# A minibinder against a phage gp6-like head-tail connector protein

The starting design was a 65-residue minibinder: SFSSRYIVYVALIDVGDDVYLTFFFFPAGTSEREALRRVRRTIREEFGEEALKNYRLSLHRRRRQ

Its target was a phage gp6-like head-tail connector protein, or one domain of it: MALPALATTDQLAAWMQRERDELPEGAALVLDVASRIVRTEARQNFTRGTSSATLYPREGWAALPQRPVISVQEVRRGGQLVPPDRWQLVRDRVRVLGGDQAVTVTYTHGYASVPADVLAVVLTLASRVLTNPSDLRQESVGSVSVTYSAETIGASLAPADRDLLARYRRRVAVVGLL

Computed backbone of the complex, before any changes:
Amino acid sequence: MALPALATTDQLAAWMQRERDELPEGAALVLDVASRIVRTEARQNFTRGTSSATLYPREGWAALPQRPVISVQEVRRGGQLVPPDRWQLVRDRVRVLGGDQAVTVTYTHGYASVPADVLAVVLTLASRVLTNPSDLRQESVGSVSVTYSAETIGASLAPADRDLLARYRRRVAVVGLL
Amino acid sequence: SFSSRYIVYVALIDVGDDVYLTFFFFPAGTSEREALRRVRRTIREEFGEEALKNYRLSLHRRRRQ
Repeated sequence: MALPALATTDQLAAWMQRERDELPEGAALVLDVASRIVRTEARQNFTRGTSSATLYPREGWAALPQRPVISVQEVRRGGQLVPPDRWQLVRDRVRVLGGDQAVTVTYTHGYASVPADVLAVVLTLASRVLTNPSDLRQESVGSVSVTYSAETIGASLAPADRDLLARYRRRVAVVGLL
Repeated sequence: SFSSRYIVYVALIDVGDDVYLTFFFFPAGTSEREALRRVRRTIREEFGEEALKNYRLSLHRRRRQ
């Protein structure tokens, strides 16, 4: 199931200081690609959802890859339900009793609203894509096409934006006084 | 502006491991039928027959300039 874009065309129009009807009709497709690039860089879906992950605990602990973790619905081991009194959610990690063999955790994760800093990166990237293709020169033979890969578009992320997304990518939280 | 003389289509092409955006520029006056024919031909040639089952296409024509 494809995830929704991290930003709306209304938000993009506001970001670009344009009316909604001034955006190209393909803007939604551009937002979809920008969202996928941002999600890949951050290794986070951001969007609230429920998914399953197969994890290998270490000393009973397994970190859940999508954050923030809202709730754990079930834990399975070898297809069998692990009783609720034999596991515990602590922040973004699950402690599972009974050894370190693989577990499959079904859990709800992500943000109710896309974080503002992530949204800004998506909108910046989408606006950049929308402004660049119109600079192409036409050959004399009529029609032409230009292809951009998600990888090529993502390579244009500013260093500061890449660093921001890397912070979301990191599993380890700053502990102590936070 | 250069783009004001063209009809532009944009395609999102998802081939599993990669995603592409392809912009197609057609002279003003190109019929939708002819544009679609050329779009599908290009997608087949560059991304293969399977991509024809899984692309999204939208008109990208700019309304001003």

The binder's second strand paired with a target strand, making backbone hydrogen bonds to target V144, V146, Y148 and the neighbouring A150. Binder L12, L21 and F23 lay against nonpolar residues of the target's helices, while binder D14 and R56 formed salt bridges with target R36 and D32, respectively.

All structures and effects described here were computed, and none was tested in an experiment. Each candidate was compared with its parent, the best design up to that point. Substitutions always refer to binder residues.

## The rim of the interface

Candidate 1 carried D14E, lengthening the first-strand aspartate that paired with target R36. Predicted binding was stronger, and this candidate became the parent. Glutamate kept the salt bridge, and its extra methylene may have let the charges meet more comfortably.

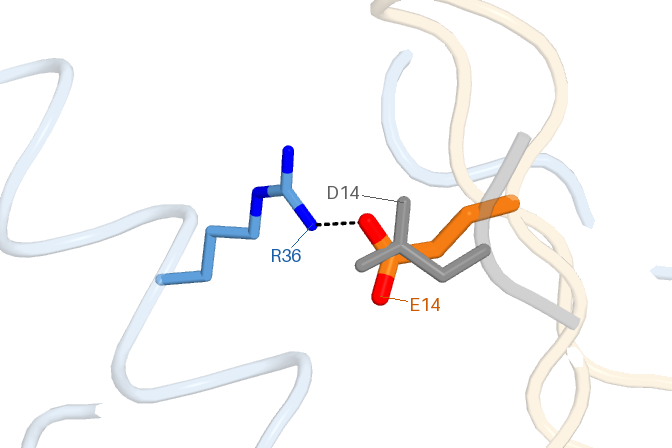
D14E beside target R36, with the old side chain gray, the new one orange and target residues blue. The close-ups each come from a single predicted structure, whose polar contacts are dashed; the text counts only contacts that most of the models share.

Candidate 2 made F2M in the N-terminal loop, where phenylalanine grazed target E139. The substitution was predicted to be neutral and was not kept. Methionine found no lasting partner, suggesting that the ring had contributed little.

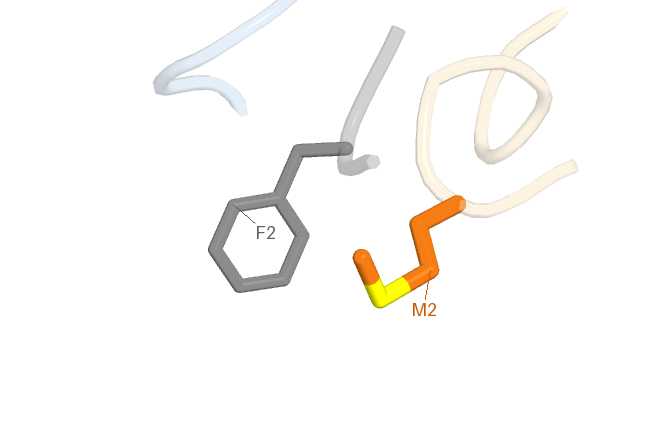
F2M, with the old binder laid onto the new pose and no target residue near enough to draw.

Candidate 3 introduced V19N in the second strand, where valine rested against target R36 and shared a backbone hydrogen bond with target A150. Predicted affinity decreased sharply. Asparagine kept the backbone bond and hydrogen-bonded to R36, but this apparently could not replace valine's nonpolar packing and its preference for strands.

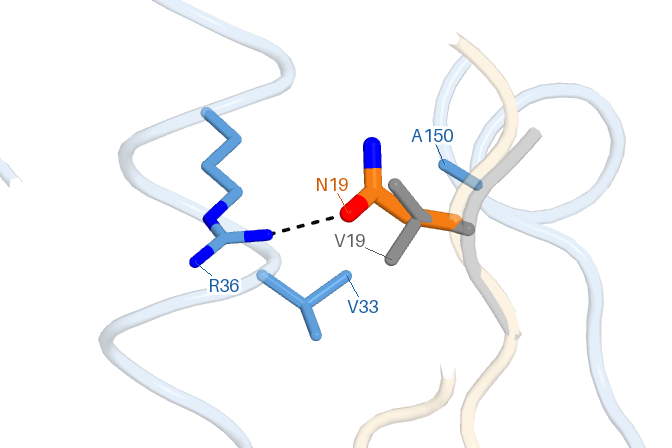
V19N with target V33, R36 and A150.

## The strands facing the target's helices

Candidate 4 combined A11E, L21A, L57R and S58D. Binder L21 had nestled among target L29, V30 and V33; binder S58 met target L29, which binder A11 and L57 only brushed. Predicted binding was far weaker, and the binder could not be placed reliably. Shortening L21 may have left a cavity, though the new charges could also have mattered.

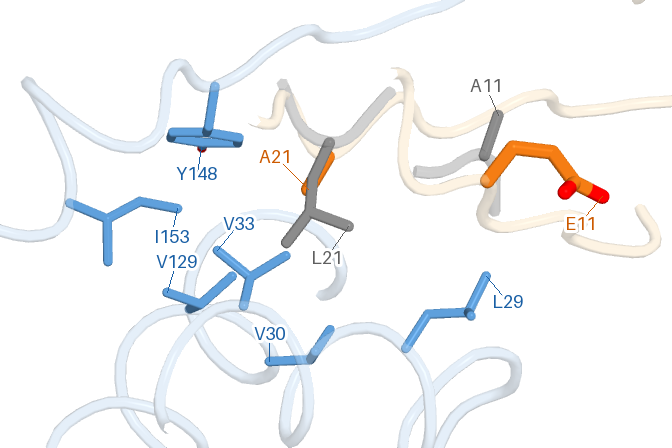
L21A and A11E laid onto the parent's pose, near target L29, V30, V33 and Y148.

Candidate 5 carried V10A, L21F, F23H and L57E. Binder V10 had contacted target G26 and L29, and binder F23 had met target V129, P133 and Y148; both leucines sat as before. The set was predicted to be strongly deleterious, leaving the binding geometry uncertain. Crowding at position 21 or polarity at 23 were plausible causes, but neither was isolated.

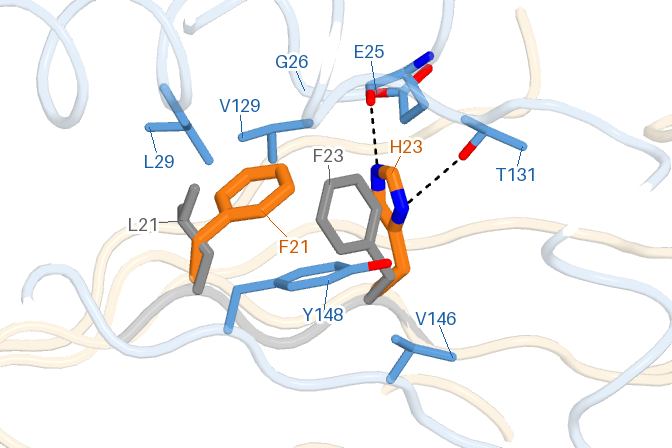
L21F and F23H with target L29, V129, V146 and Y148.

Candidate 6 joined F2H, L12V, F23Q and R56Q. Besides the two phenylalanines, it altered binder L12, which lay against target L29 and V33, and binder R56, which touched target L29 and paired with target D32. Predicted affinity decreased greatly, and no dependable arrangement emerged. Reduced nonpolar surface and removal of the arginine's charge may both have contributed.

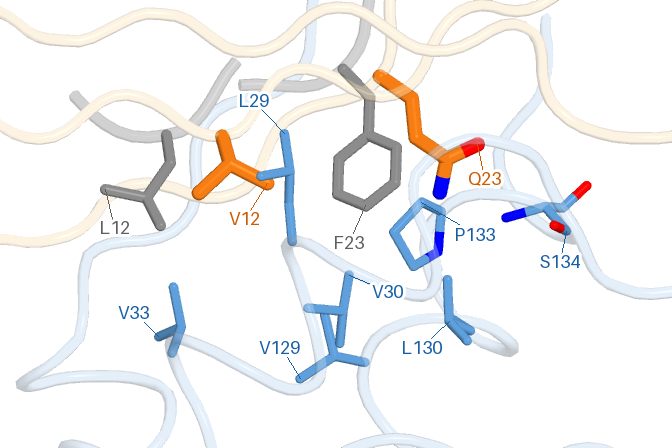
F23Q and L12V laid onto the parent's pose, near target L29, V33, V129 and P133.

Candidate 7 made F23W alone, enlarging the ring that met target V129, P133 and Y148. Predicted binding was essentially unchanged, so phenylalanine stayed. Tryptophan held on to target V129 and P133 and traded Y148 for V30, suggesting room for a larger aromatic group but no net reward.

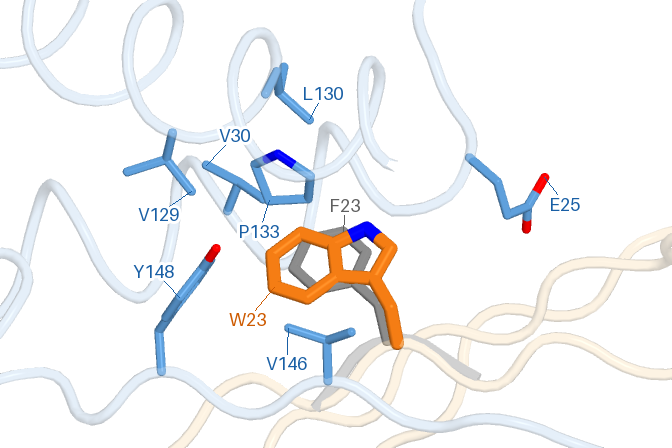
F23W among target V30, V129, P133 and Y148.

Candidate 8 carried L12A, trimming the first-strand leucine that spanned target L29 and V33. Predicted binding was weaker. Alanine reached only L29, and binder L21 also lost touch with target L29 and V30, so the two binder leucines probably supported each other's packing.

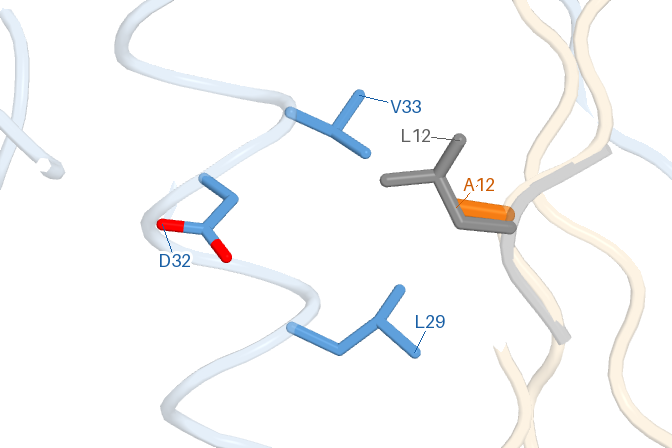
L12A with target L29, D32 and V33.

## The paired strand and the C-terminal loop

Candidate 9 combined V19I, Y20F, F25Y and H60E. The valine had touched target R36, the tyrosine target T147 and S149, the phenylalanine target R137, and the histidine target E25. Predicted affinity decreased steeply, with no trustworthy placement of the binder. The strand substitutions were chemically mild, and the responsible change could not be identified.

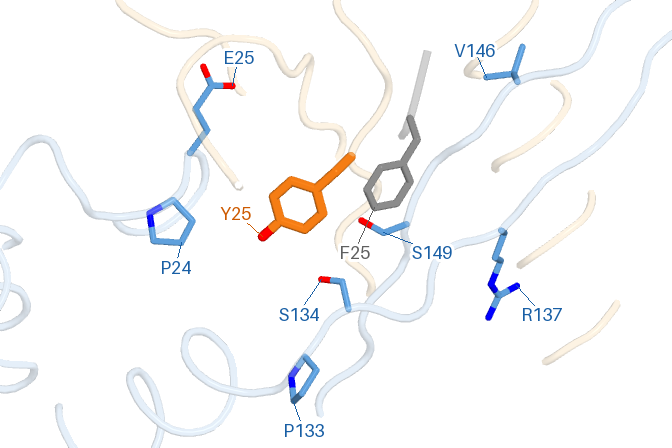
F25Y with target P133, S134, R137 and V146.

Candidate 10 introduced L59N at a loop position with no persistent target contact. It was predicted to be beneficial and was carried forward. Asparagine only skimmed target E25, but binder S58 gained a hydrogen bond to that glutamate and binder V10 settled against it. Replacing the leucine may have helped indirectly, by repositioning the loop.

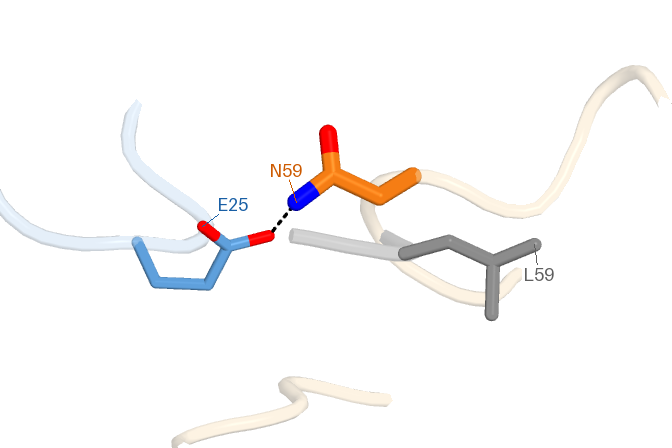
L59N beside target E25.

Candidate 11 made F23Q alone, replacing the ring seated against target V129, P133 and Y148. Predicted binding was much weaker. The backbone hydrogen bond to target V146 survived, but the side-chain packing vanished. Strand pairing apparently could not compensate for a polar amide in this nonpolar pocket.

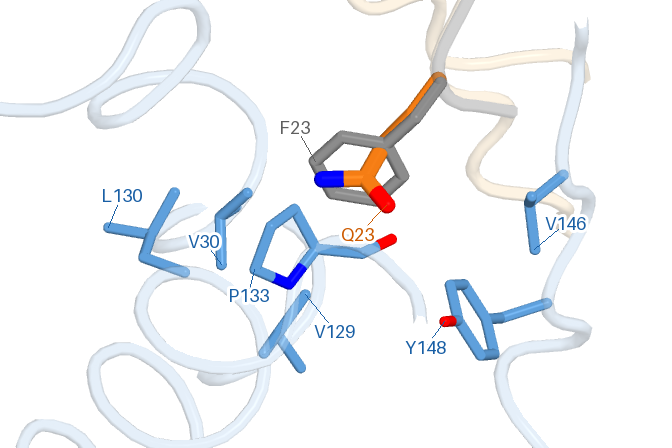
F23Q with target V129, P133, V146 and Y148.

Candidate 12 carried V10M, F25M, R56P and L57F. Binder V10 had lain against target E25 and G26, and binder F25 against target P133 and V144; the arginine paired with target D32, and the leucine grazed target L29. The combination was predicted to be highly deleterious, and the complex was poorly defined. Proline cannot form the salt bridge and restricts the backbone, but any of the substitutions could have contributed.

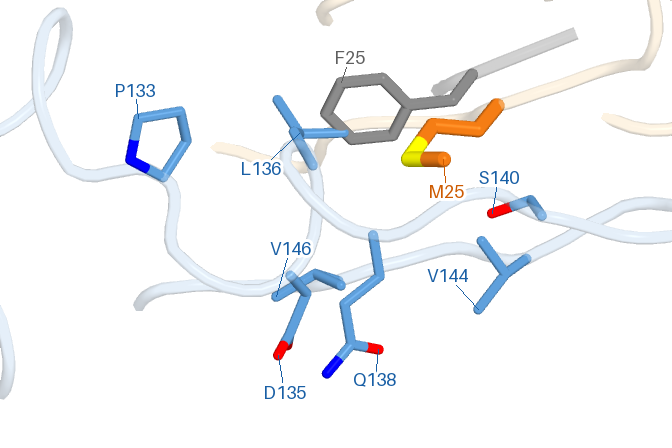
F25M with target P133, L136, V144 and V146.

## The N-terminal loop and the neighbouring pocket

Candidate 13 combined F2N, S3Y and A28L in loops with R38E in the binder's helix. None of the old residues contacted the target consistently in the parent. Predicted affinity increased, and all four substitutions passed into the new parent. Binder Y3 leaned on target P24 and hydrogen-bonded to the backbone of target L130. Binder N2 brushed target S134 and D135, binder E38 brushed target S143, and binder L28 had no regular partner. Tyrosine, offering both a ring and a hydroxyl, was the likeliest contributor, but was never tested alone.

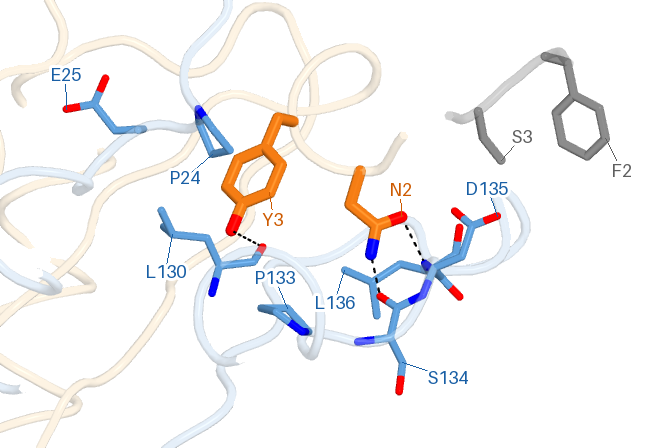
S3Y and F2N near target P24, L130, S134 and D135, with the old binder laid onto the new pose.

Candidate 14 made F23R, where the ring now touched target V129, L130, P133 and Y148. Predicted binding became far weaker, without a credible bound position. Burying a charge among these largely nonpolar residues was probably too costly.

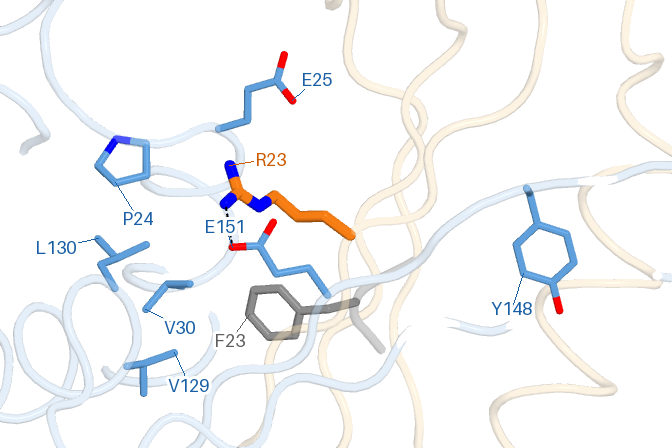
F23R with target V30, V129, L130 and Y148.

Candidate 15 joined S4G, L12E, I13V and F23W. Binder S4 and I13 had no lasting target contacts, the leucine covered target L29 and V33, and the phenylalanine filled its pocket. A large decrease in predicted affinity followed, and the binder's position was unresolved. Since F23W had been neutral in an earlier parent, suspicion fell mainly on L12E, which put a charge against a nonpolar patch.

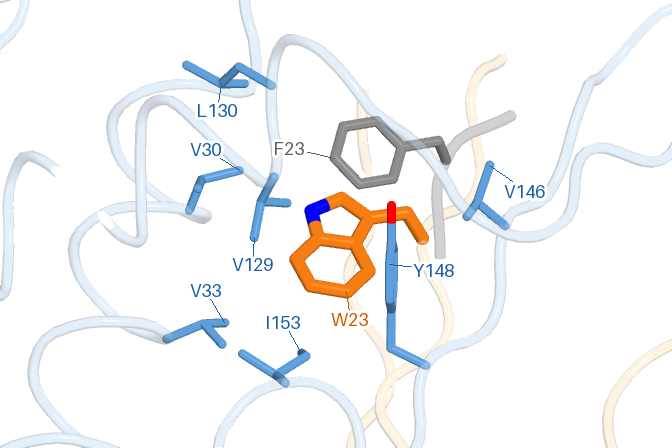
F23W with target V30, V129, L130 and Y148.

## Around the target loop and helical face

Candidate 16 carried H60E, at a loop histidine that by then only grazed target E25. Predicted affinity stayed about level, and the parent was retained. The new glutamate made no sustained contact, perhaps keeping clear of the like charge. This made H60E a less likely explanation for candidate 9.

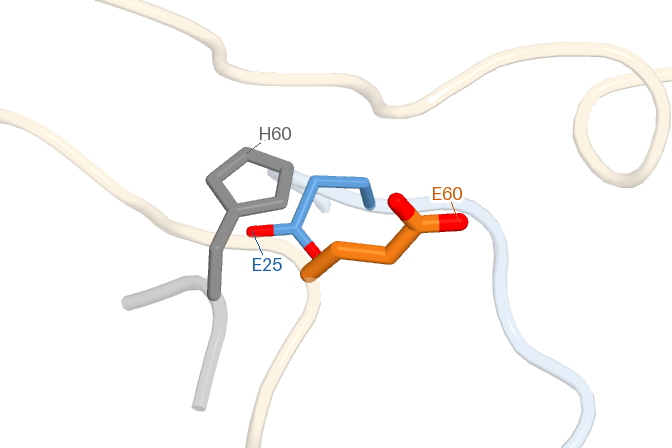
H60E near target E25.

Candidate 17 combined L12I, Y20E, F23L and E38L. Binder L12 and F23 had occupied their nonpolar sites, binder Y20 lay across target T147 and S149, and binder E38 skimmed target S143. Predicted binding was very much weaker, and no reliable complex was obtained. Losing two aromatic rings may have undermined the paired strand's packing, although the individual effects could not be separated.

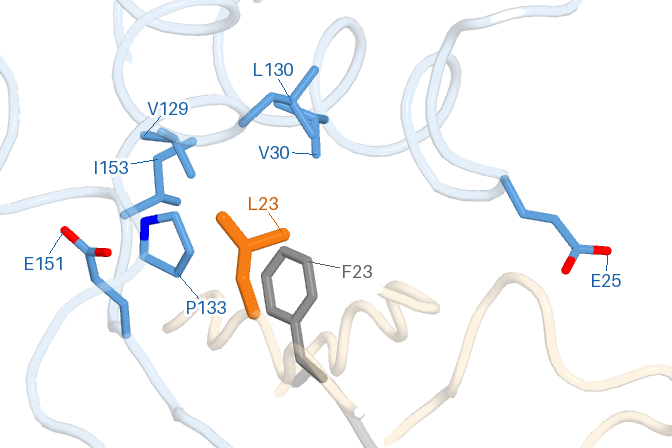
F23L with target V30, V129, L130 and P133.

Candidate 18 introduced V10F in the first strand, where valine sat against target E25 and G26. The substitution was predicted to be severely deleterious. Phenylalanine reached target P24, G26, V30 and L130, but binder L21 lost target L29 and V30, and binder V8 lost target E25. The ring seemingly won its contacts by displacing more useful ones.

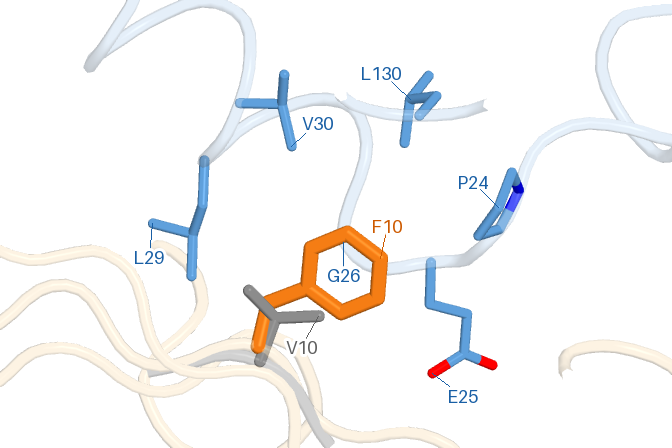
V10F with target P24, G26, V30 and L130.

## The whole interface

The best design overall was candidate 13: SNYSRYIVYVALIEVGDDVYLTFFFFPLGTSEREALREVRRTIREEFGEEALKNYRLSNHRRRRQ

It carried F2N, S3Y, D14E, A28L, R38E and L59N, and its predicted binding was far stronger than that of the start, with a confidently modelled interface.

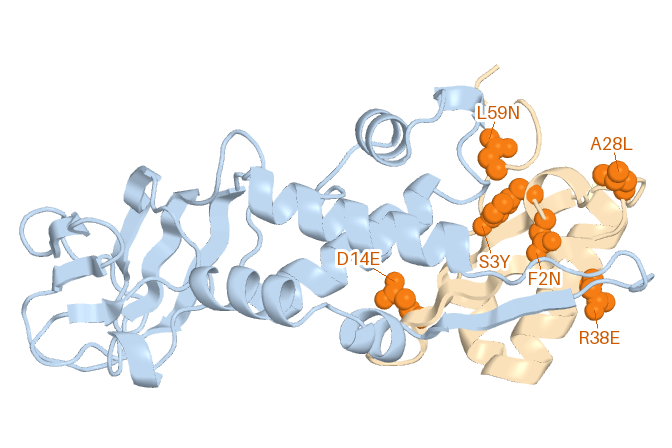
The final complex, with the target pale blue, the binder pale orange and side chains that differ from the start as orange spheres.

The predictions favored a binder strand paired to the target through the backbones of positions 19, 21, 23 and 25, supported by nonpolar side chains. Binder position 23 did best with a large aromatic residue, phenylalanine or tryptophan. Leucine suited position 12 and probably 21, which was never changed alone, while compact valines suited 10 and 19.

At the rim, the predictions favored binder E14 opposite target R36 and asparagine at binder position 59. The best design also had binder R56 paired with target D32 and binder Y3 against target P24, though neither effect was isolated. The changes to avoid in the binder were polar or charged residues at 23, asparagine at 19, truncation at 12, and a bulky ring at 10 that disturbed its neighbours' packing.